The binder, a nanobody, covers a surface of Oceanotoga thioredoxin where a strand bearing both charged and greasy side chains runs between a tyrosine-rich helix and a hydrophobic loop. All structures and binding changes here come from computation, not observation.

Target: MNLKYFISENCGVCHAMEPKIKKIAEELKINFEVFEISKNKEISGQLLIFTVPVLILFNDNLEIKRWVRNFSMIELKKYLIDYKSYFI

Starting binder: QVQLQESGGGLVQAGGSLRLSCAASGTIFRFMDIGWYRQAPGKERELVAGIESGGDTDYADSVKGRFTISRDNAKNTVYLQMNSLKPEDTAVYYCAVLSSGGFGFAPTARYWGQGTQVTVSS

This is the structural model for those sequences.
Amino acid sequence: MNLKYFISENCGVCHAMEPKIKKIAEELKINFEVFEISKNKEISGQLLIFTVPVLILFNDNLEIKRWVRNFSMIELKKYLIDYKSYFI
Amino acid sequence: QVQLQESGGGLVQAGGSLRLSCAASGTIFRFMDIGWYRQAPGKERELVAGIESGGDTDYADSVKGRFTISRDNAKNTVYLQMNSLKPEDTAVYYCAVLSSGGFGFAPTARYWGQGTQVTVSS
Repeated sequence: MNLKYFISENCGVCHAMEPKIKKIAEELKINFEVFEISKNKEISGQLLIFTVPVLILFNDNLEIKRWVRNFSMIELKKYLIDYKSYFI
Repeated sequence: QVQLQESGGGLVQAGGSLRLSCAASGTIFRFMDIGWYRQAPGKERELVAGIESGGDTDYADSVKGRFTISRDNAKNTVYLQMNSLKPEDTAVYYCAVLSSGGFGFAPTARYWGQGTQVTVSS
């Protein structure tokens, strides 16, 4: 399972949230990747990334859920704990 | 892999009811947001109802109060209960995995099912 996080350089919310999401991913031992949309146009287009930030949970190649723009770190962490516990 | 299969379509008289089912294989379905779309002949496909993994629901104005979306995670199934059916509800109904757009009722959709025909006669 892995998290893909889509940002732009000019997005203050993206940069403020990134270390919080990274900390959650590290605590839960989930792979975390960051994509600047202007430098990753192909994957951003394929995943229909029209605004930032976007965080996507994948299981292999399967998109499970995405969070868009302003989302709760508490709710995100709860969701990821529940997901990981279900498969462990 | 997620494979979605719709069932429960058919012919029904106006004012009648149908329940559609969207079944998936695999245990990850309960963590996904699911939507029902419909497409009438010559029209664009439109989202009619959505249900989040946590159970929160939303509806198109045209079906609000008549249609109810629900999920049974033990059966890996999402249902659309359609009551007080009208001829304008005639369409092919599809289920899909929703990718939340963060705005209102219009998320993007992925992993479409094959569709089930609903025909409402007057």

Numbering runs sequentially along each chain rather than by an antibody scheme. Every replacement is in the binder, and each variant is built on and compared with the running best, initially the starting design.

## Variant 1

Is binding impaired by F31->L with D33->G in CDR1?

Prediction: Yes, severely. Binder F31 lay against target Y79, D82, Y83, Y86 and F87, with a backbone hydrogen bond to Y79, while D33 formed a salt bridge with target K65. The variant has no reliable placement; losing the ring, the charge or both could be responsible.

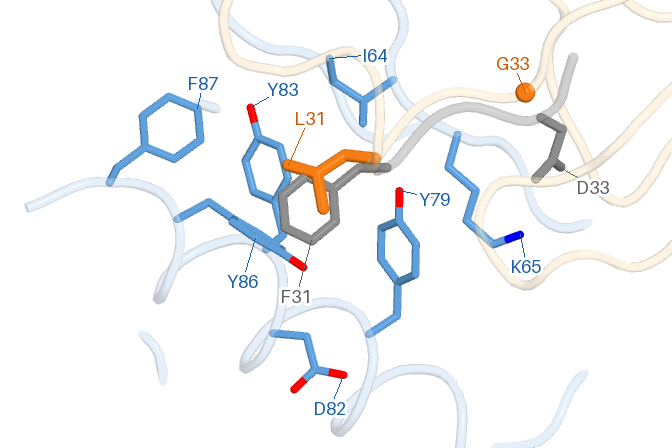
F31->L and D33->G near target K65, Y79 and Y83, with old side chains gray, new ones orange and target residues blue. These views use one predicted model apiece and draw its polar contacts as dashes; the text counts only contacts that most of the models share.

## Variant 2

What is the expected effect of R30->W with F31->W in CDR1?

Prediction: Much weaker binding. Binder R30 rested on target Y86, beside F31. Two tryptophans may be too bulky for this helix face, but no trustworthy structure emerges to show it.

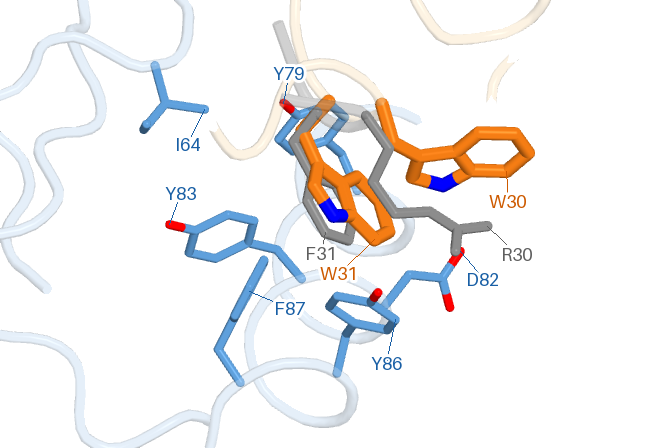
R30->W and F31->W near target Y79, Y83 and Y86.

## Variant 3

Which direction does binding move with G101->V and R110->Y in CDR3?

Prediction: Downward. Binder V101 grazes target V68, where glycine made no lasting contact. Y110 leans on target E63 and R66, removing arginine's like-charge clash with R66 but also its salt bridge to E63, perhaps the greater loss. Binder T108 also leaves target L48.

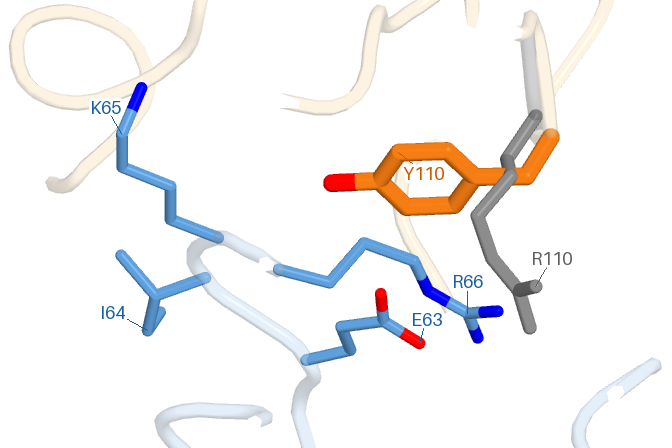
R110->Y near target E63 and R66, with the old binder laid onto the new pose.

## Variant 4

Is R30->S with F31->H positive, negative or null for affinity?

Prediction: Strongly negative, most likely. No dependable pose is found. Serine is probably too short to reach target Y86, and histidine is more polar than the phenylalanine that lay among the target's tyrosines. Either could matter.

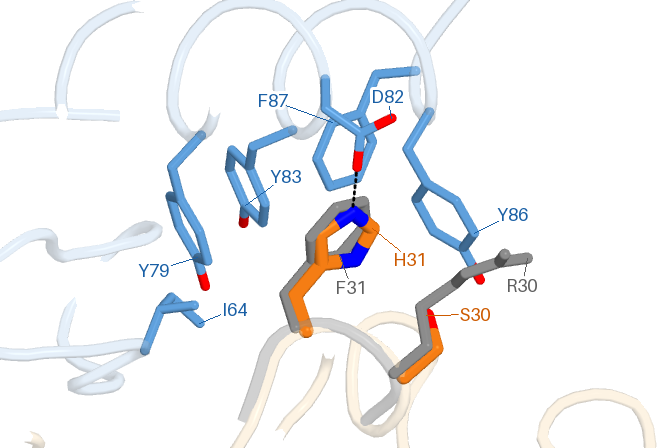
R30->S and F31->H near target Y79, Y83 and Y86.

## Variant 5

Should the A106->D variant bind worse than the running best?

Prediction: No, about the same. Neither alanine nor aspartate at this CDR3 position keeps in touch with the target. The replacement is not retained.

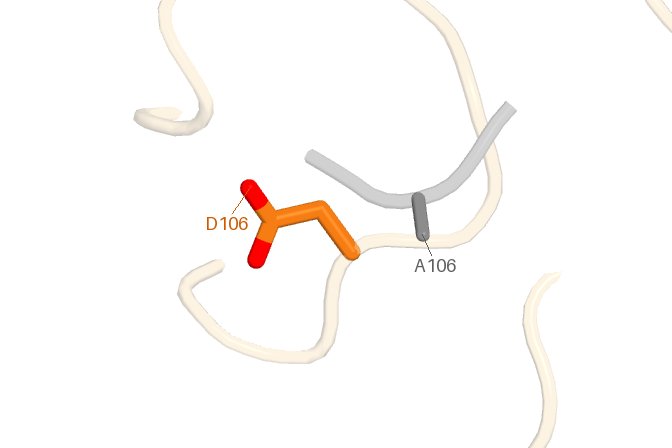
A106->D, with no target residue close enough to draw.

## Variant 6

Is binding impaired by I28->L in CDR1?

Prediction: No, it is preserved. Leucine keeps isoleucine's contacts with target I64, Y83 and F87 and trades L62 for N59. This greasy patch seems to accept either shape, and the running best keeps I28.

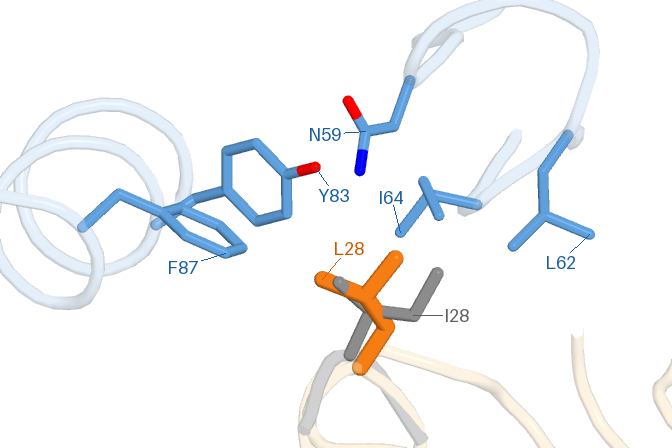
I28->L among target N59, L62, I64, Y83 and F87.

## Variant 7

What is the expected effect of I28->G in CDR1 with F103->W in CDR3?

Prediction: Diminished binding, with an uncertain pose. Glycine removes the side chain that sat among target L62, I64, Y83 and F87. Binder F103 had no stable contact, making I28 the likelier, though unproven, cause.

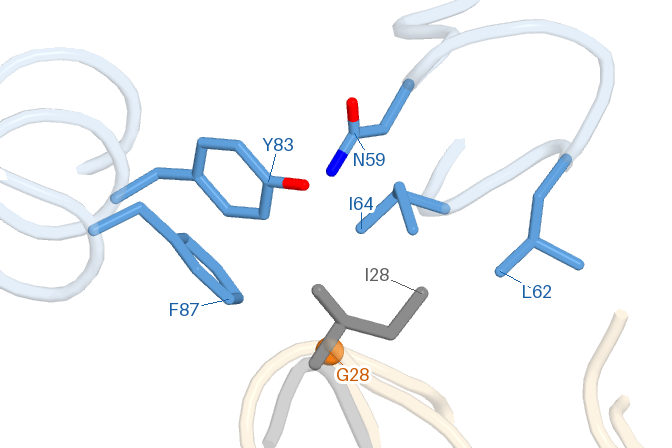
I28->G beside target L62, I64, Y83 and F87.

## Variant 8

Which direction does binding move with L98->A and S100->G in CDR3?

Prediction: Upward. Binder S100 only brushed target R66 and V68, and L98, A98 and G100 all lack persistent contacts, so the contacts do not explain the gain. Smaller residues may let the loop settle differently. Both replacements enter the running best.

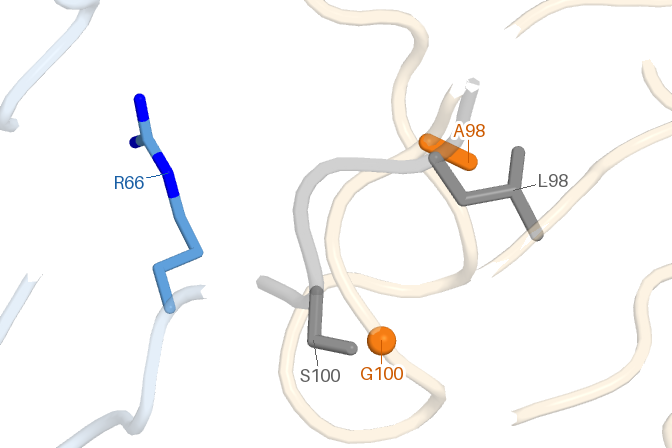
L98->A and S100->G near target R66.

## Variant 9

Is S99->L in CDR3 positive, negative or null for affinity?

Prediction: Strongly positive, most likely. Serine touched only target R66; leucine keeps that contact and reaches target L48, plausibly burying hydrophobic surface. Binder D33 also nestles against target K65, and binder R110 gains target L47. L99 is carried forward.

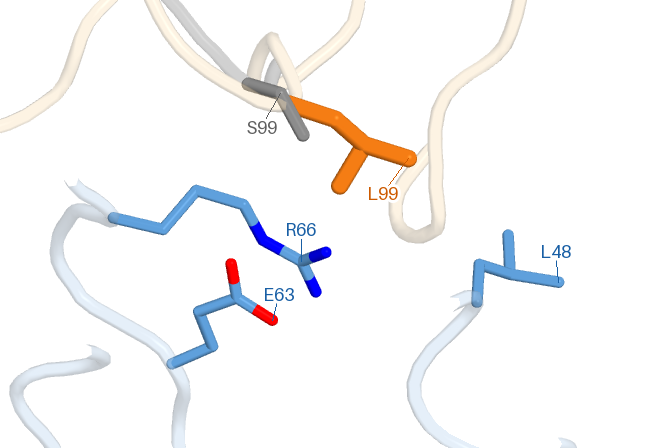
S99->L near target L48, E63 and R66.

## Variant 10

Should A106->D, now alongside L99, bind worse than the running best?

Prediction: Yes, worse. Position 106 still stays clear of the target, yet binder L99 and R110 lose target L48, and D33 fits less closely against target K65. A previously neutral replacement may be disturbing the revised loop indirectly.

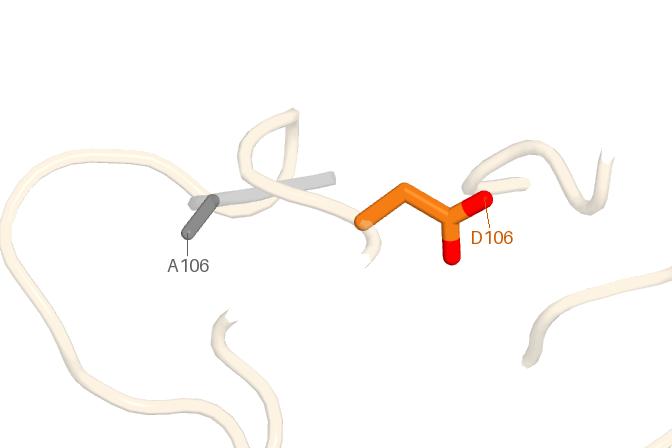
A106->D, with the old binder laid onto the new pose and no target residue close enough to draw.

## Variant 11

Is binding impaired by A106->D with R110->S?

Prediction: Yes, severely. Arginine lay along target L47 and L48 and paired with E63; serine does neither, and D106 remains out of contact. Binder L99 also loses target L48. The drop exceeds that of A106->D alone, suggesting that R110 contributes despite the nearby positive charge of target R66.

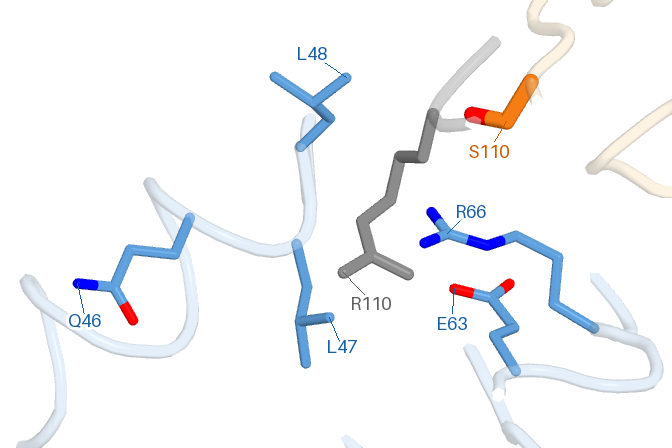
R110->S near target L47, L48, E63 and R66.

## Variant 12

What is the expected effect of A106->D with T108->I in CDR3?

Prediction: Diminished binding. In the running best, binder T108 rests on target F50. Isoleucine meets L48 instead, while binder L99 exchanges L48 for E63. Since A106->D alone also lowers predicted binding, isoleucine's share is unclear.

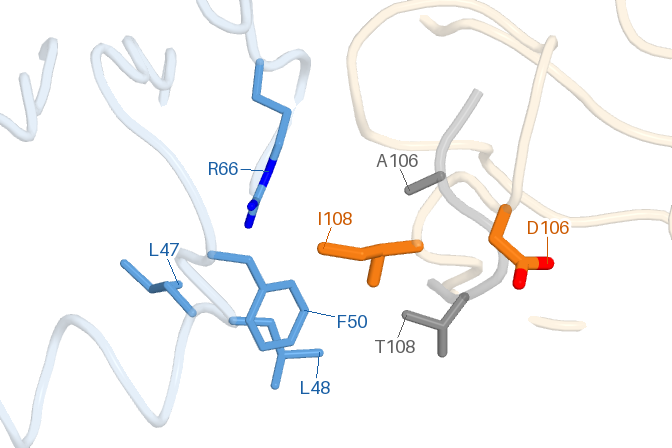
A106->D and T108->I near target L47, L48, F50 and R66.

## Variant 13

Which direction does binding move with Y111->L in CDR3?

Prediction: Downward. Tyrosine lay against target L62 and E63 and hydrogen-bonded to the E63 backbone. Leucine merely skims L62, apparently lacking the reach and polar tip that suit this strand.

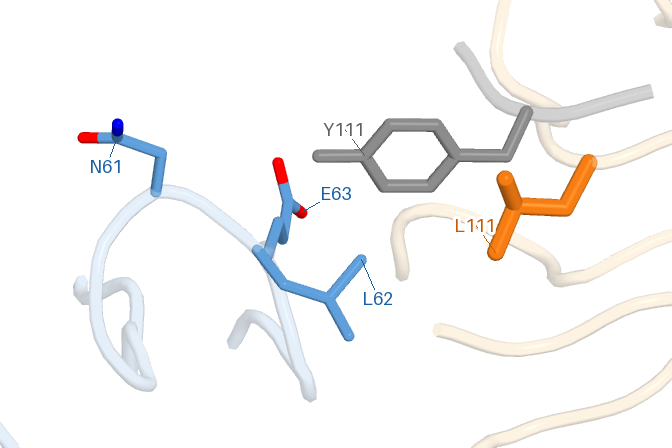
Y111->L near target N61, L62 and E63.

## Variant 14

Is I28->L with A106->D positive, negative or null for affinity?

Prediction: Negative, most likely. Binder L28 keeps target I64 and Y83, drops L62 and adds N59 and F87. D106 touches nothing, but binder R110 loses target L48. The outcome resembles variant 10, so the aspartate may account for it.

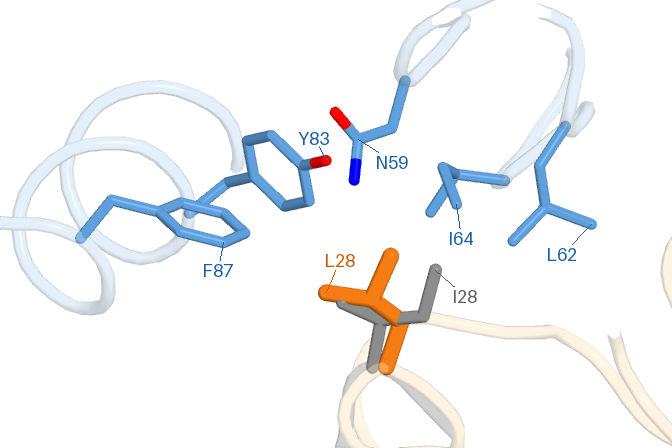
I28->L among target N59, L62, I64, Y83 and F87.

## Variant 15

Should the variant with A106->D and P107->A bind worse than the running best?

Prediction: Yes, worse. Neither CDR3 position engages the target before or after. The contacts lost are those lost with A106->D alone, so removing the rigid proline offers no apparent rescue.

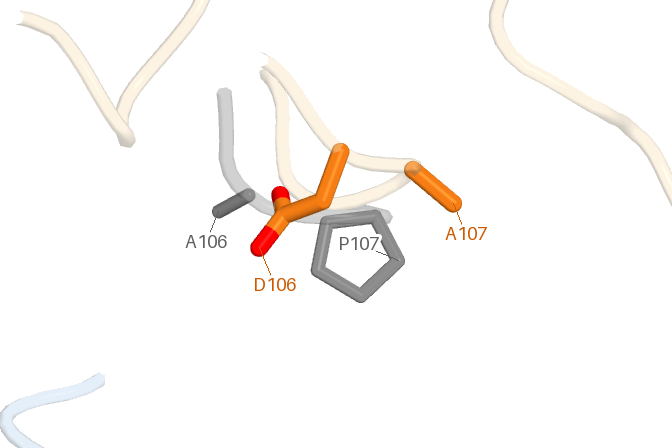
A106->D and P107->A, with no target residue close enough to draw.

## Variant 16

Is binding impaired by S53->L in CDR2?

Prediction: Yes, severely. Serine sat lightly against target K65 and Y79. Leucine presses on Y79, but binder D33 loosens against target K65 and binder R110 leaves target L47 and L48. The extra bulk may nudge the whole binder out of position.

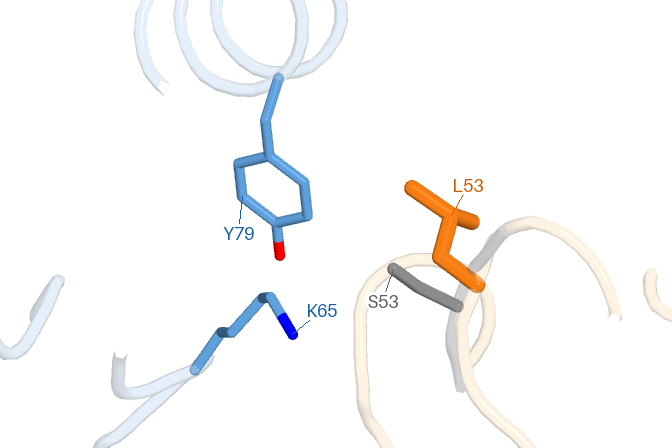
S53->L beside target K65 and Y79.

## Variant 17

What is the expected effect of D33->N in CDR1?

Prediction: Much weaker binding. The salt bridge to target K65 becomes a hydrogen bond, and binder L99 loses target L48. Asparagine is nearly the same size as aspartate, which points to the negative charge as the important feature.

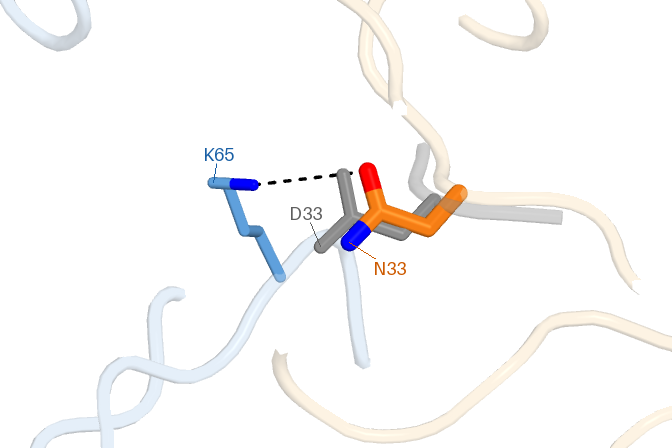
D33->N beside target K65.

## Variant 18

Which direction does binding move with T108->P?

Prediction: Steeply downward. Proline sits on target L48 rather than F50, and binder L99 and R110 both lose L48. A new hydrogen bond from R110 to the backbone of target Q46 does not compensate. Proline's constrained backbone may reshape CDR3.

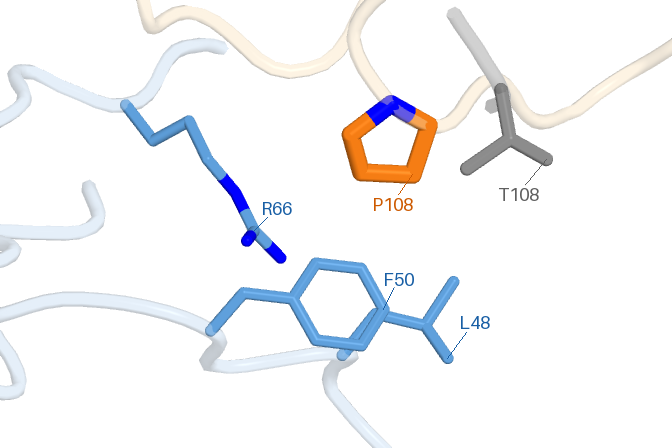
T108->P near target L48, F50 and R66.

## Variant 19

Is F105->P with T108->I in CDR3 positive, negative or null for affinity?

Prediction: Strongly negative, most likely. Position 105 stays off the target throughout. Binder I108 loses threonine's contact with target F50 and finds no other, while binder R110 leaves target L47 and L48. Either replacement could be distorting the loop.

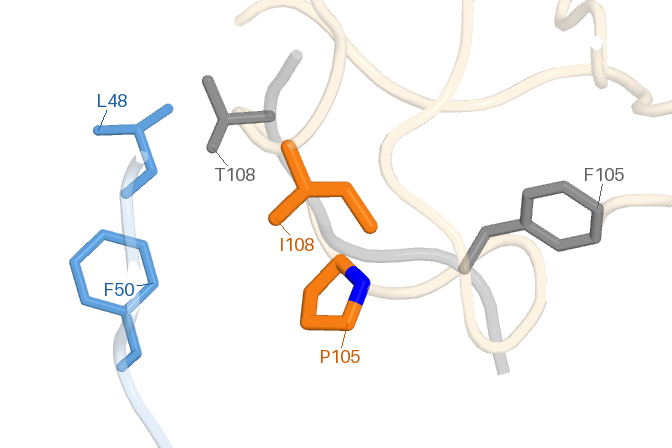
F105->P and T108->I near target L48 and F50.

## What the target favors

The best design overall is variant 9, carrying L98->A, S99->L and S100->G. It is predicted to bind far better than the start, with moderate confidence in the modelled interface.

Final binder: QVQLQESGGGLVQAGGSLRLSCAASGTIFRFMDIGWYRQAPGKERELVAGIESGGDTDYADSVKGRFTISRDNAKNTVYLQMNSLKPEDTAVYYCAVALGGGFGFAPTARYWGQGTQVTVSS

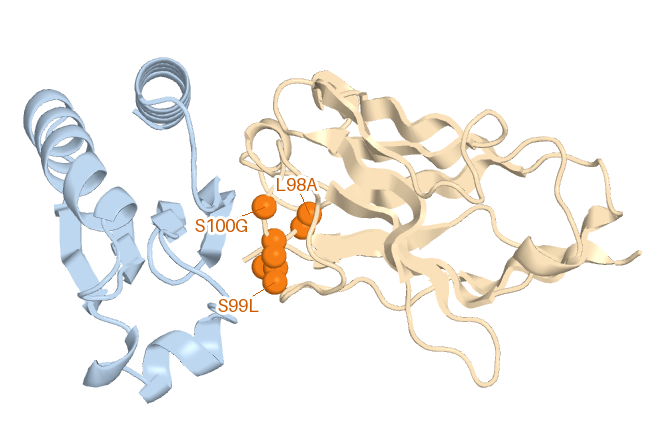
The final complex, with the target pale blue, the binder pale orange and side chains that differ from the start as orange spheres.

In CDR1, the predictions favor a negative charge at binder position 33 for target K65, and a branched hydrophobic residue at 28 for target I64 and Y83. They also favor keeping R30 and F31 against the tyrosine-rich helix, although these were only ever replaced in combinations.

In CDR3, they favor leucine at 99 to reach target L48, flanked by the small A98 and G100, whose benefit is seen only as a pair. Binder T108 suits target F50, the long, positive R110 spans target L47, L48 and E63, and Y111 supplies a ring and a hydrogen bond along the target strand.

The predictions argue against bulk at binder position 53, a neutral residue at 33, proline at 108 and, in the revised CDR3, aspartate at 106. A new contact or a change away from the interface is best judged by whether the existing contacts with target L47, L48 and K65 survive it.